The target was a bacterial DUF3598 domain-containing protein.

Target sequence: MSNIREEMPVLVRHEGDWVGTYTLIDTTGKILDSYESHLTCQFPENGSHPYYQINRYKWSDGKQEEYEFPGSYKDNKLWFDTERIQGKAWEADDSIVILWFSYKTNPEMSLYEMIYISPDNNNRARTWHWFKNNHIFQRTLIQEERVR

Starting minibinder sequence: SMTREELFELYLDKMHAVLDTLAIVADKAAVEKARAEFLEELKKLETKEEFEAVLMKVQAYFREGMGKLMYP

Computed backbone of the complex, before any changes:
């Protein structure tokens, strides 16, 4: 039986729904793309995945995309291992979760994310750092607020 | 307000930033072909609204290229 709620108390604060804006920039700060998001973070009590995340994106031209991230718990970490990605997340302090993963079809690419949650649990600030062969080539800057 | 020449240089710089980033992880020859085609479109434009519309096409191209790499 998974004990993720007791073992990862900072991560559990992220449970719920978040709306925000993603802004992609290059290494000099030039904007590459921007879009709106709605994320759902769940901690199911039953089933094969103690963590489940849904990311919904919407661009200004009306395009929409949706991605799902089932996760498992082991050794104080959240683990992801799907057809597309492999990776892990862990708690760095009372307000920060760190995520790392790589792409199975593009293994020279990897991503580090720092996820900050405000003391009142109503705001997040997240930064994705995108790497190719250990060199950063773009960032994604994310500001989110809880919708309930 | 910006002159047409200033708008062209600004949006050229924006296009290059997007395509340079995609070229790091995608088929470089395909990106360079797309760059040449977008450049020809930019050369014909006069207004900020026209430049923005082409940039949106460049960004849609970027999104599809990144998606193919992540979701083959």
């Amino acid at each position: 039986m998974s004990n993720i709620r007791e073992e990862m108390p900072v991560l559990v604060r992220h449970e719920g729904d978040w709306v925000g804006t993603y802004t992609l920039i290059d290494t000099t700060g030039k904007i590459l793309d921007s879009y709106e998001s709605h994320l759902t973070c769940q901690f199911p009590e039953n089933g094969s995945h103690p963590y489940y995340q849904i990311n919904r994106y919407k661009w200004s031209d009306g395009k929409q995309e949706e991605y799902e991230f089932p996760g498992s718990y082991k050794d104080n970490k959240l683990w992801f291992d799907t057809e597309r990605i492999q990776g892990k997340a862990w708690e760095a302090d009372d307000s920060i979760v760190i995520l790392w993963f790589s792409y199975k079809t593009n293994p020279e690419m990897s991503l580090y994310e720092m996820i900050y949650i405000s003391p009142d649990n109503n705001n997040r600030a997240r930064t994705w750092h995108w790497f190719k062969n250990n060199h950063i080539f773009q960032r994604t800057l994310i500001q989110e607020e809880r919708v309930r | 307000s910006m002159t047409r020449e200033e708008l062209f240089e600004l949006y050229l710089d924006k296009m290059h930033a997007v395509l340079d980033t995609l070229a790091i992880v995608a088929d470089k020859a395909a990106v360079e072909k797309a760059r040449a085609e977008f450049l020809e479109e930019l050369k014909k434009l006069e207004t900020k609204e026209e430049f923005e519309a082409v940039l949106m096409k460049v960004q849609a191209y970027f999104r599809e290229g990144m998606g193919k790499l992540m979701y083959p």

Every structure and binding outcome described here was predicted by computation, and none was measured.

The first trial combined R to W at position 63 with M to L at position 66, both in the binder's third helix. With these substitutions, predicted binding came out far weaker than for the starting design, which remained the baseline. R63 had rested against the target's W59 and K63 and formed a salt bridge with its D61, while M66 only grazed target Q138. The variant could not be placed reliably. Losing the charge pair may have mattered, but the two substitutions' effects could not be separated.

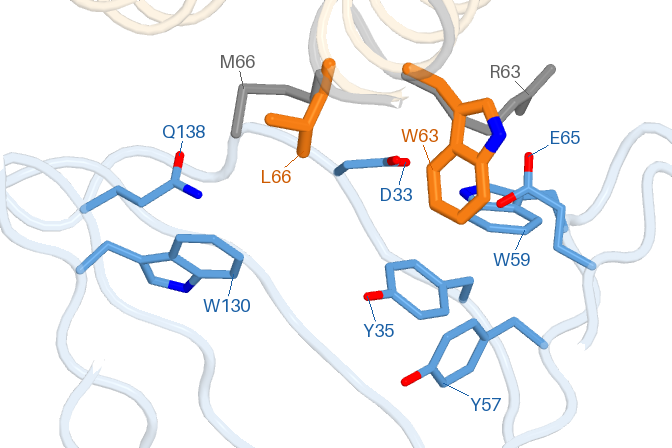
R to W at position 63 and M to L at position 66, overlaid on the earlier pose, with old side chains gray, new ones orange and target residues, including W59, W130 and Q138, blue. Each close-up shows one of several predicted models, with close polar atoms joined by dashes; some don't hold up in repeat predictions, and the text doesn't count them.

Changing A to E at position 17, in the first helix, weakened predicted affinity. The alanine had sat against target K30, and although glutamate might have paired with that lysine, no convincing complex emerged. The site probably lacked room for a longer, charged side chain, and alanine stayed.

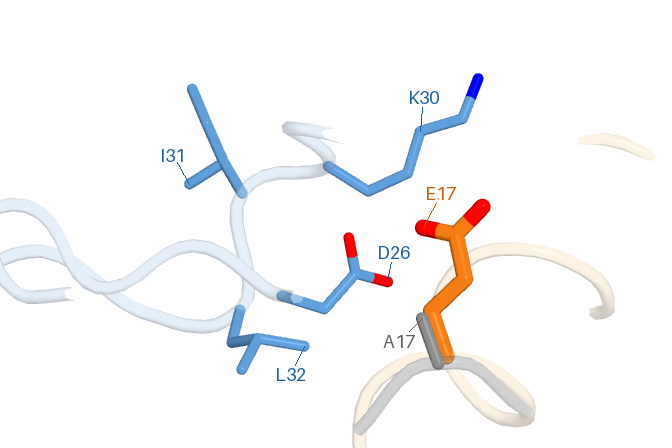
A to E at position 17, beside target D26, K30, I31 and L32.

In the variant with D to N at position 13, modelled binding was stronger than in the baseline. The aspartate, in the first helix, had formed a salt bridge with target K30, whereas the neutral asparagine made no lasting contact. The contacts did not explain the gain. This variant became the baseline.

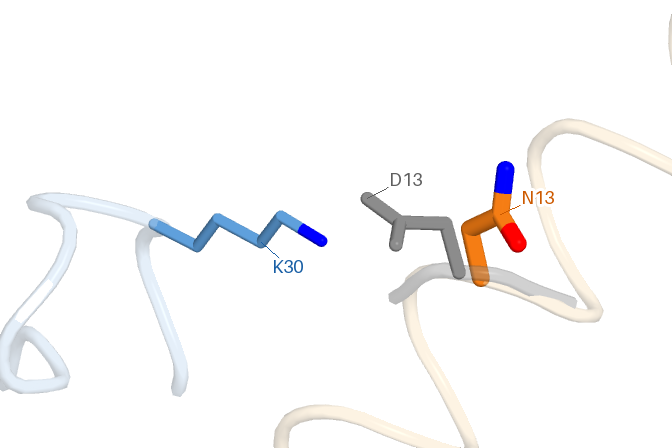
D to N at position 13, with target K30.

When it came to R to K at position 63, predicted binding got much worse. The binder adopted a different pose, in which its new lysine paired with target D93 and D94 instead of D61. Positive charge alone was apparently not enough at the original site, where arginine's flat, branched tip may have suited target W59 and D61 together. Arginine was kept.

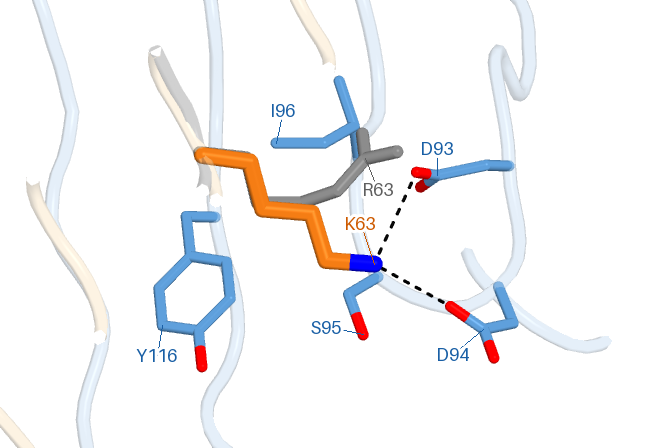
R to K at position 63, with the old binder overlaid on the new pose near target D93, D94 and Y116.

With T to K at position 21, computed binding came out far weaker than for the baseline. This first-helix threonine had nestled among target L32, F137 and Q138, and the variant found no dependable pose. A long, charged side chain was probably a poor fit for that partly hydrophobic spot.

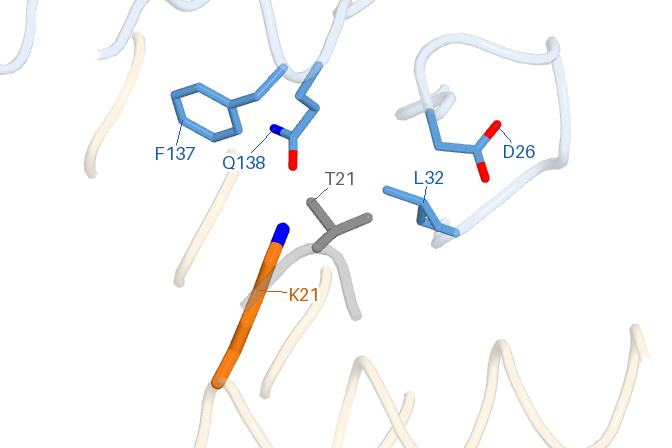
T to K at position 21, overlaid on the earlier pose near target L32, F137 and Q138.

Pairing V to A at position 18 with F to S at position 62 sharply weakened predicted affinity. V18 in the first helix had touched target L32, and F62 in the third had touched target L24. Shrinking both left the binder without a clear placement, perhaps because too little side chain remained to cover the leucines. Neither substitution could be blamed individually.

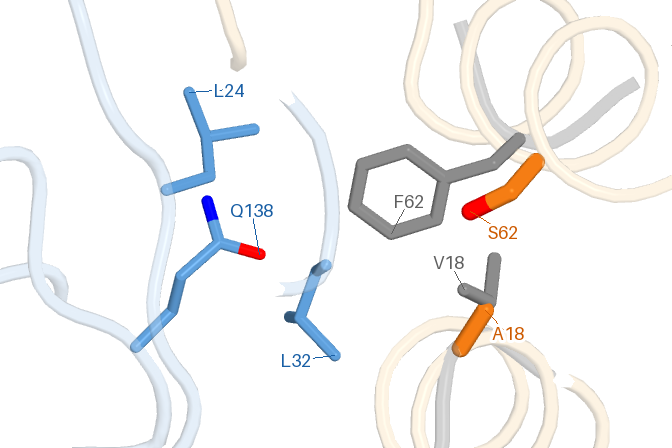
V to A at position 18 and F to S at position 62, with target L24, L32 and Q138.

In the variant with M to W at position 66, the modelled association was far weaker than in the baseline, where the methionine lay against target W130. No reliable complex was obtained. A flexible methionine can adapt to a neighboring ring, whereas a rigid tryptophan may have been too bulky.

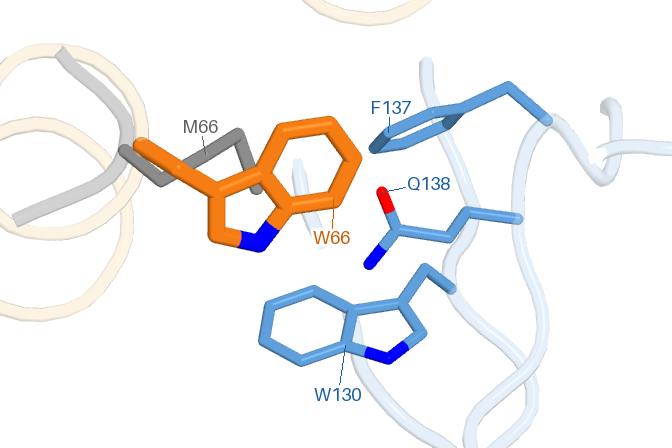
M to W at position 66, overlaid on the earlier pose near target W130, F137 and Q138.

As for Q to N at position 59 together with M to Q at position 70, predicted binding got much worse. Q59, in the third helix, had hydrogen-bonded to the backbone of target L32 and leaned on its D33, and the shorter asparagine hardly reached either. In the binder's terminal loop, residue 70 moved from target W130 to target Y67 and R84. Binder L69 gained contact with target Y103, while binder Y71 lost target Y67. Either the shorter reach or the rearranged loop could have been responsible.

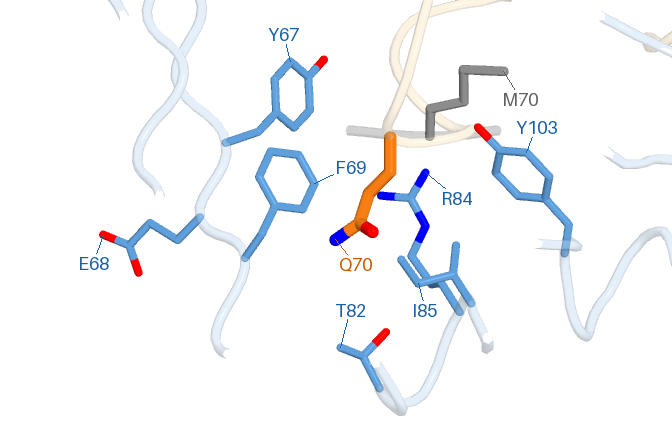
M to Q at position 70, with the old binder overlaid on the new pose near target Y67, R84 and Y103.

With F to K at position 62, predicted binding came out stronger than for the baseline. The phenylalanine's contact with target L24 gave way to a hydrogen bond with target Q138, suggesting that a long side chain with a polar tip suited this mixed surface. K62 joined N13 in the new baseline.

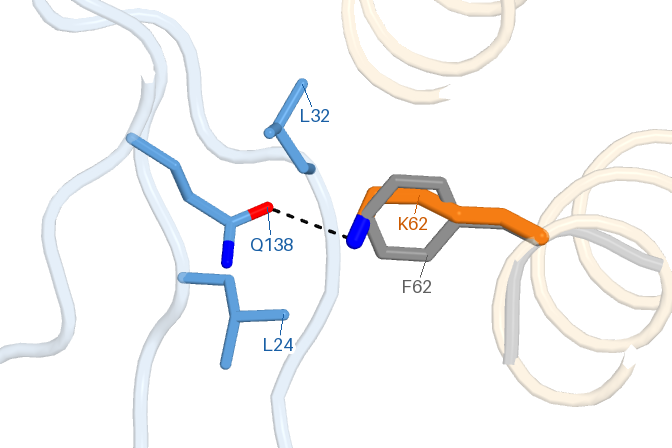
F to K at position 62, with target L24, L32 and Q138.

The substitution of R to N at position 63 greatly reduced expected affinity, and the variant had no well-defined pose. Short and neutral, asparagine could not reproduce the salt bridge to target D61 and probably lacked the reach to lie along target W59 and K63. Arginine again stayed.

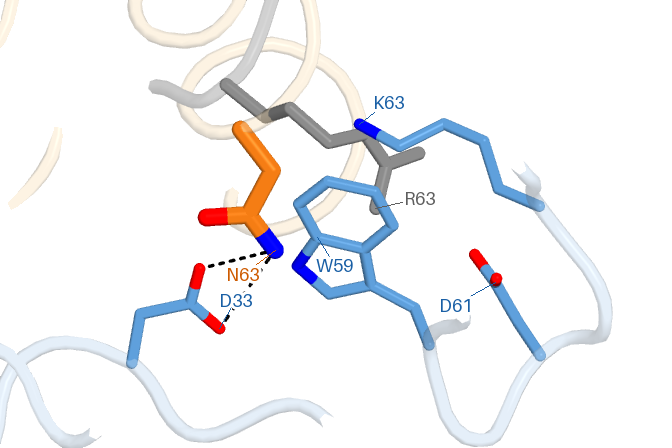
R to N at position 63, with target W59, D61 and K63.

In the variant with A to L at position 60, in the third helix, computed binding was far weaker than in the baseline. Alanine had only brushed target D61, and leucine only brushed target K63, while binder P72 gained a contact with target L111. These small shifts did not account for so large a loss.

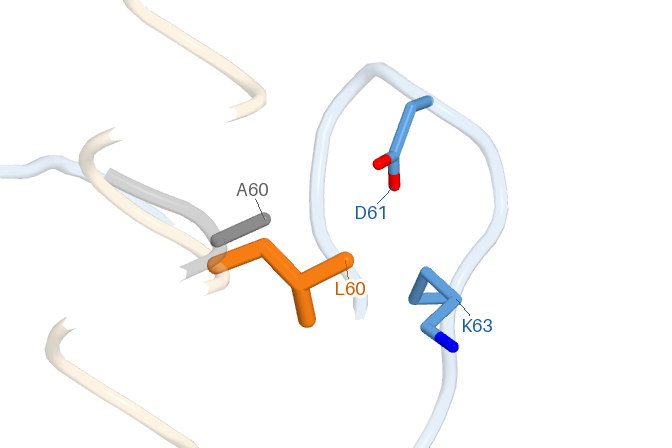
A to L at position 60, with target D61 and K63.

When it came to V to I at position 18, predicted binding stayed about where it was. Both branched, hydrophobic side chains rested on target L32, so the extra carbon seemed to be tolerated without adding anything. The baseline kept valine.

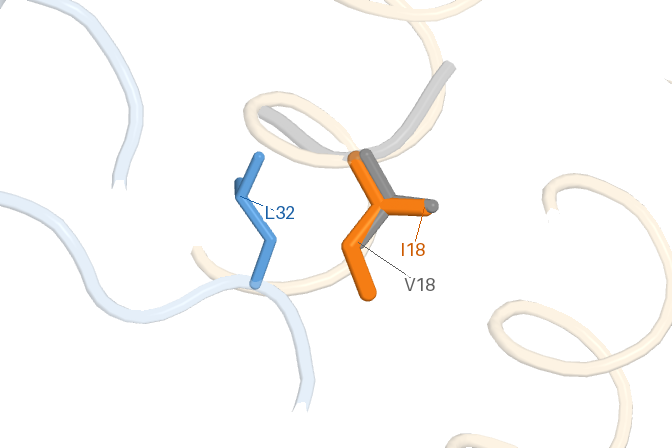
V to I at position 18, with target L32.

With Y to R at position 71 and P to I at position 72, modelled binding came out far weaker. In the binder's terminal loop, Y71 had lain against target Y67, F69 and R84 and hydrogen-bonded to that arginine, while P72 skimmed target Y57, Y67 and W128. The variant could not be positioned with confidence. Trading an aromatic ring for a positive charge beside target R84 was a plausible cause, though it was not tested alone.

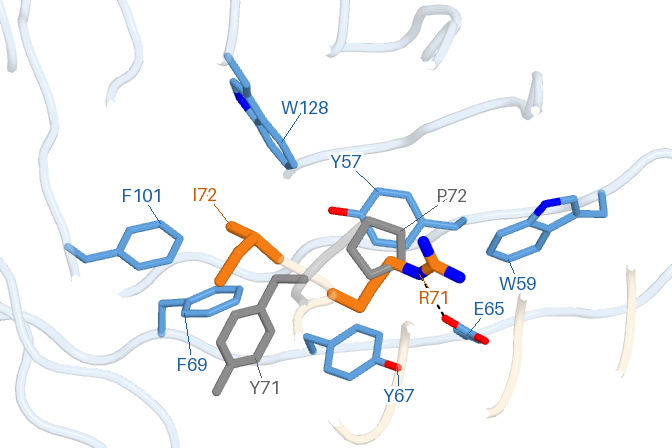
Y to R at position 71 and P to I at position 72, with target Y57, Y67, F69 and W128.

Changing A to G at position 17 weakened predicted affinity severely. Without the methyl group that had met target K30, glycine made only glancing contact with that residue and target L32. New hydrogen bonds from binder N13 to target K30, and a contact between binder L69 and target M109, did not compensate. Glycine may also have loosened the helix. Taken with the glutamate trial, this suggested that alanine was about the size the site could use.

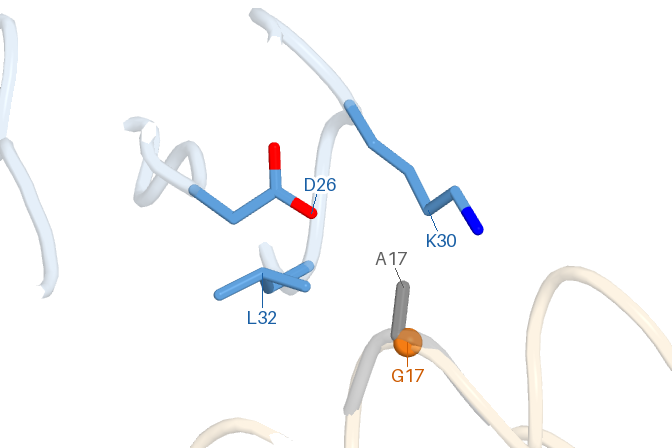
A to G at position 17, with target D26, K30 and L32.

In the variant with Q to P at position 59, the predicted hold on the target was far weaker than in the baseline. The glutamine had engaged target L32 and D33, but with proline no credible pose appeared. Proline cannot donate a hydrogen bond, and it probably distorted the third helix as well.

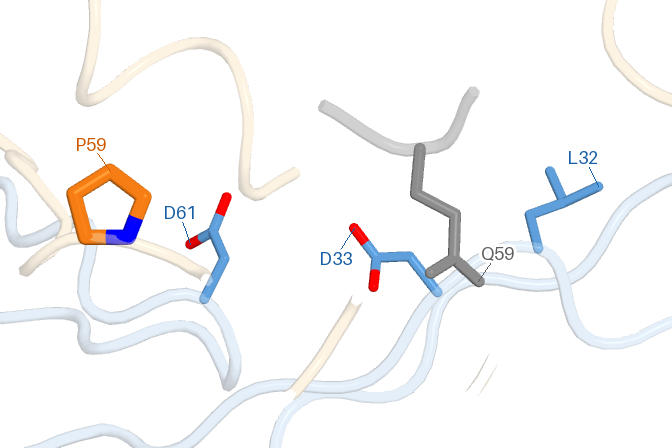
Q to P at position 59, overlaid on the earlier pose near target L32, D33 and D61.

As for N to D at position 13 combined with Q to Y at position 59, predicted binding got better. D13 restored the salt bridge with target K30, and Y59 gave up glutamine's hydrogen bond to lie against target L32 and D33. Binder K62, L69 and M70 gained contacts with target L32, M109 and L24, respectively, while binder M56 lost target D61. Aspartate had earlier fared worse than asparagine, which hinted at a benefit from the tyrosine, but no variant isolated it. Both substitutions entered the baseline.

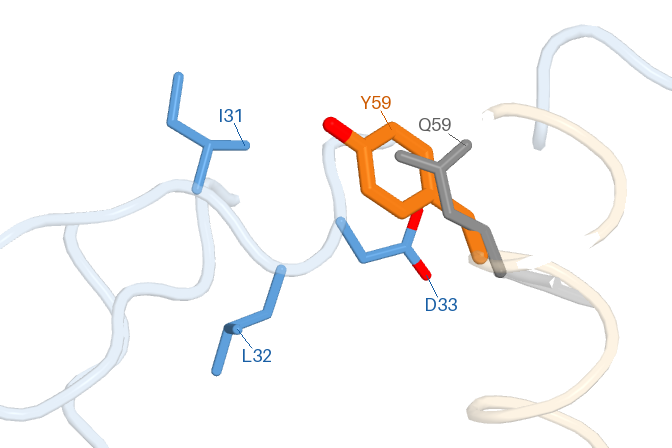
Q to Y at position 59, with target I31, L32 and D33.

The substitution of V to I at position 25, in the first helix, left computed affinity essentially as it was. Isoleucine met target M109 and F137 just as valine had, so this hydrophobic patch appeared to accept either. Valine was retained.

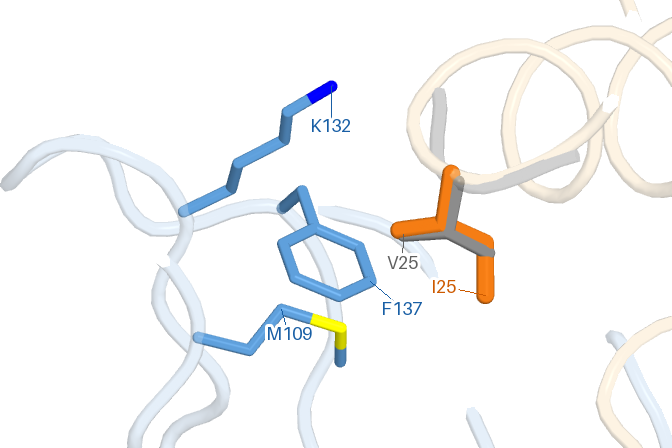
V to I at position 25, with target M109, K132 and F137.

With V to M at position 18 and P to I at position 72, predicted binding came out far weaker than for the baseline. Methionine kept little of valine's contact with target L32. Proline had sat among target F101, Y103, L111 and W128. Isoleucine kept F101 and W128, added target F69, and made backbone hydrogen bonds with target Y22, N55 and Y57. Binder K68 gained target Y67, but binder K62 lost its hydrogen bond to target Q138, and binder M70 left target L24. The new contacts apparently did not repay the lost ones, although each substitution's share was unknown.

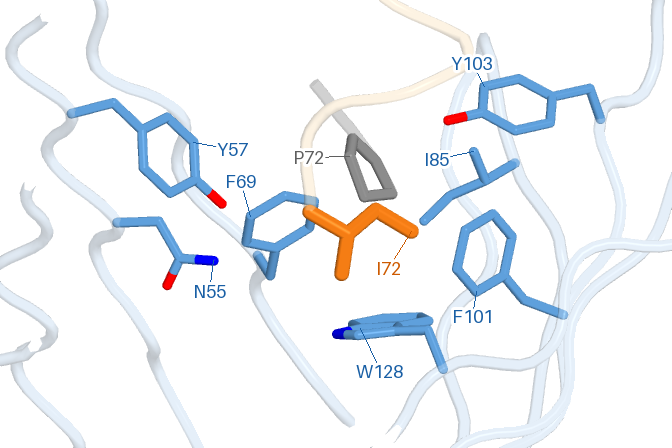
P to I at position 72, with the old binder overlaid on the new pose near target F69, F101 and W128.

The best design overall came from the trial that paired N to D at position 13 with Q to Y at position 59. Because position 13 had returned to aspartate, it differed from the start only by Y59 and K62. It was predicted to bind far better than the starting design, and its interface was modelled with confidence.

Final sequence: SMTREELFELYLDKMHAVLDTLAIVADKAAVEKARAEFLEELKKLETKEEFEAVLMKVYAYKREGMGKLMYP

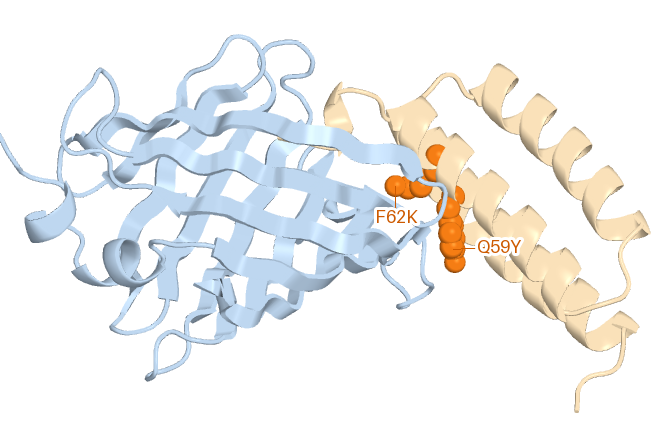
The whole final complex, with the target pale blue, the binder pale orange and the binder's changed side chains, Y59 and K62, as orange spheres.

Against this target, the predictions favored compact side chains along the binder's first helix: alanine at 17 against target K30, valine or isoleucine at 18 and 25 against target L32, M109 and F137, and threonine at 21 between them. The salt bridge from position 13 appeared dispensable. On the third helix, they favored tyrosine at 59 over target L32 and D33, lysine at 62 reaching target Q138, and flexible methionine at 66 beside target W130. Arginine at 63, which met target W59 and D61, outperformed every variant that replaced it. In the best design, the binder's L69, M70, Y71 and P72 spread hydrophobic and ring-shaped side chains across a largely aromatic target surface.

The predictions disfavored long, charged side chains at binder positions 17 and 21, glycine at 17, proline at 59, and added bulk at 60 or 66. Variants altering positions 70 to 72 also fared poorly, though always with two substitutions at once, so the evidence for preserving that loop was less direct.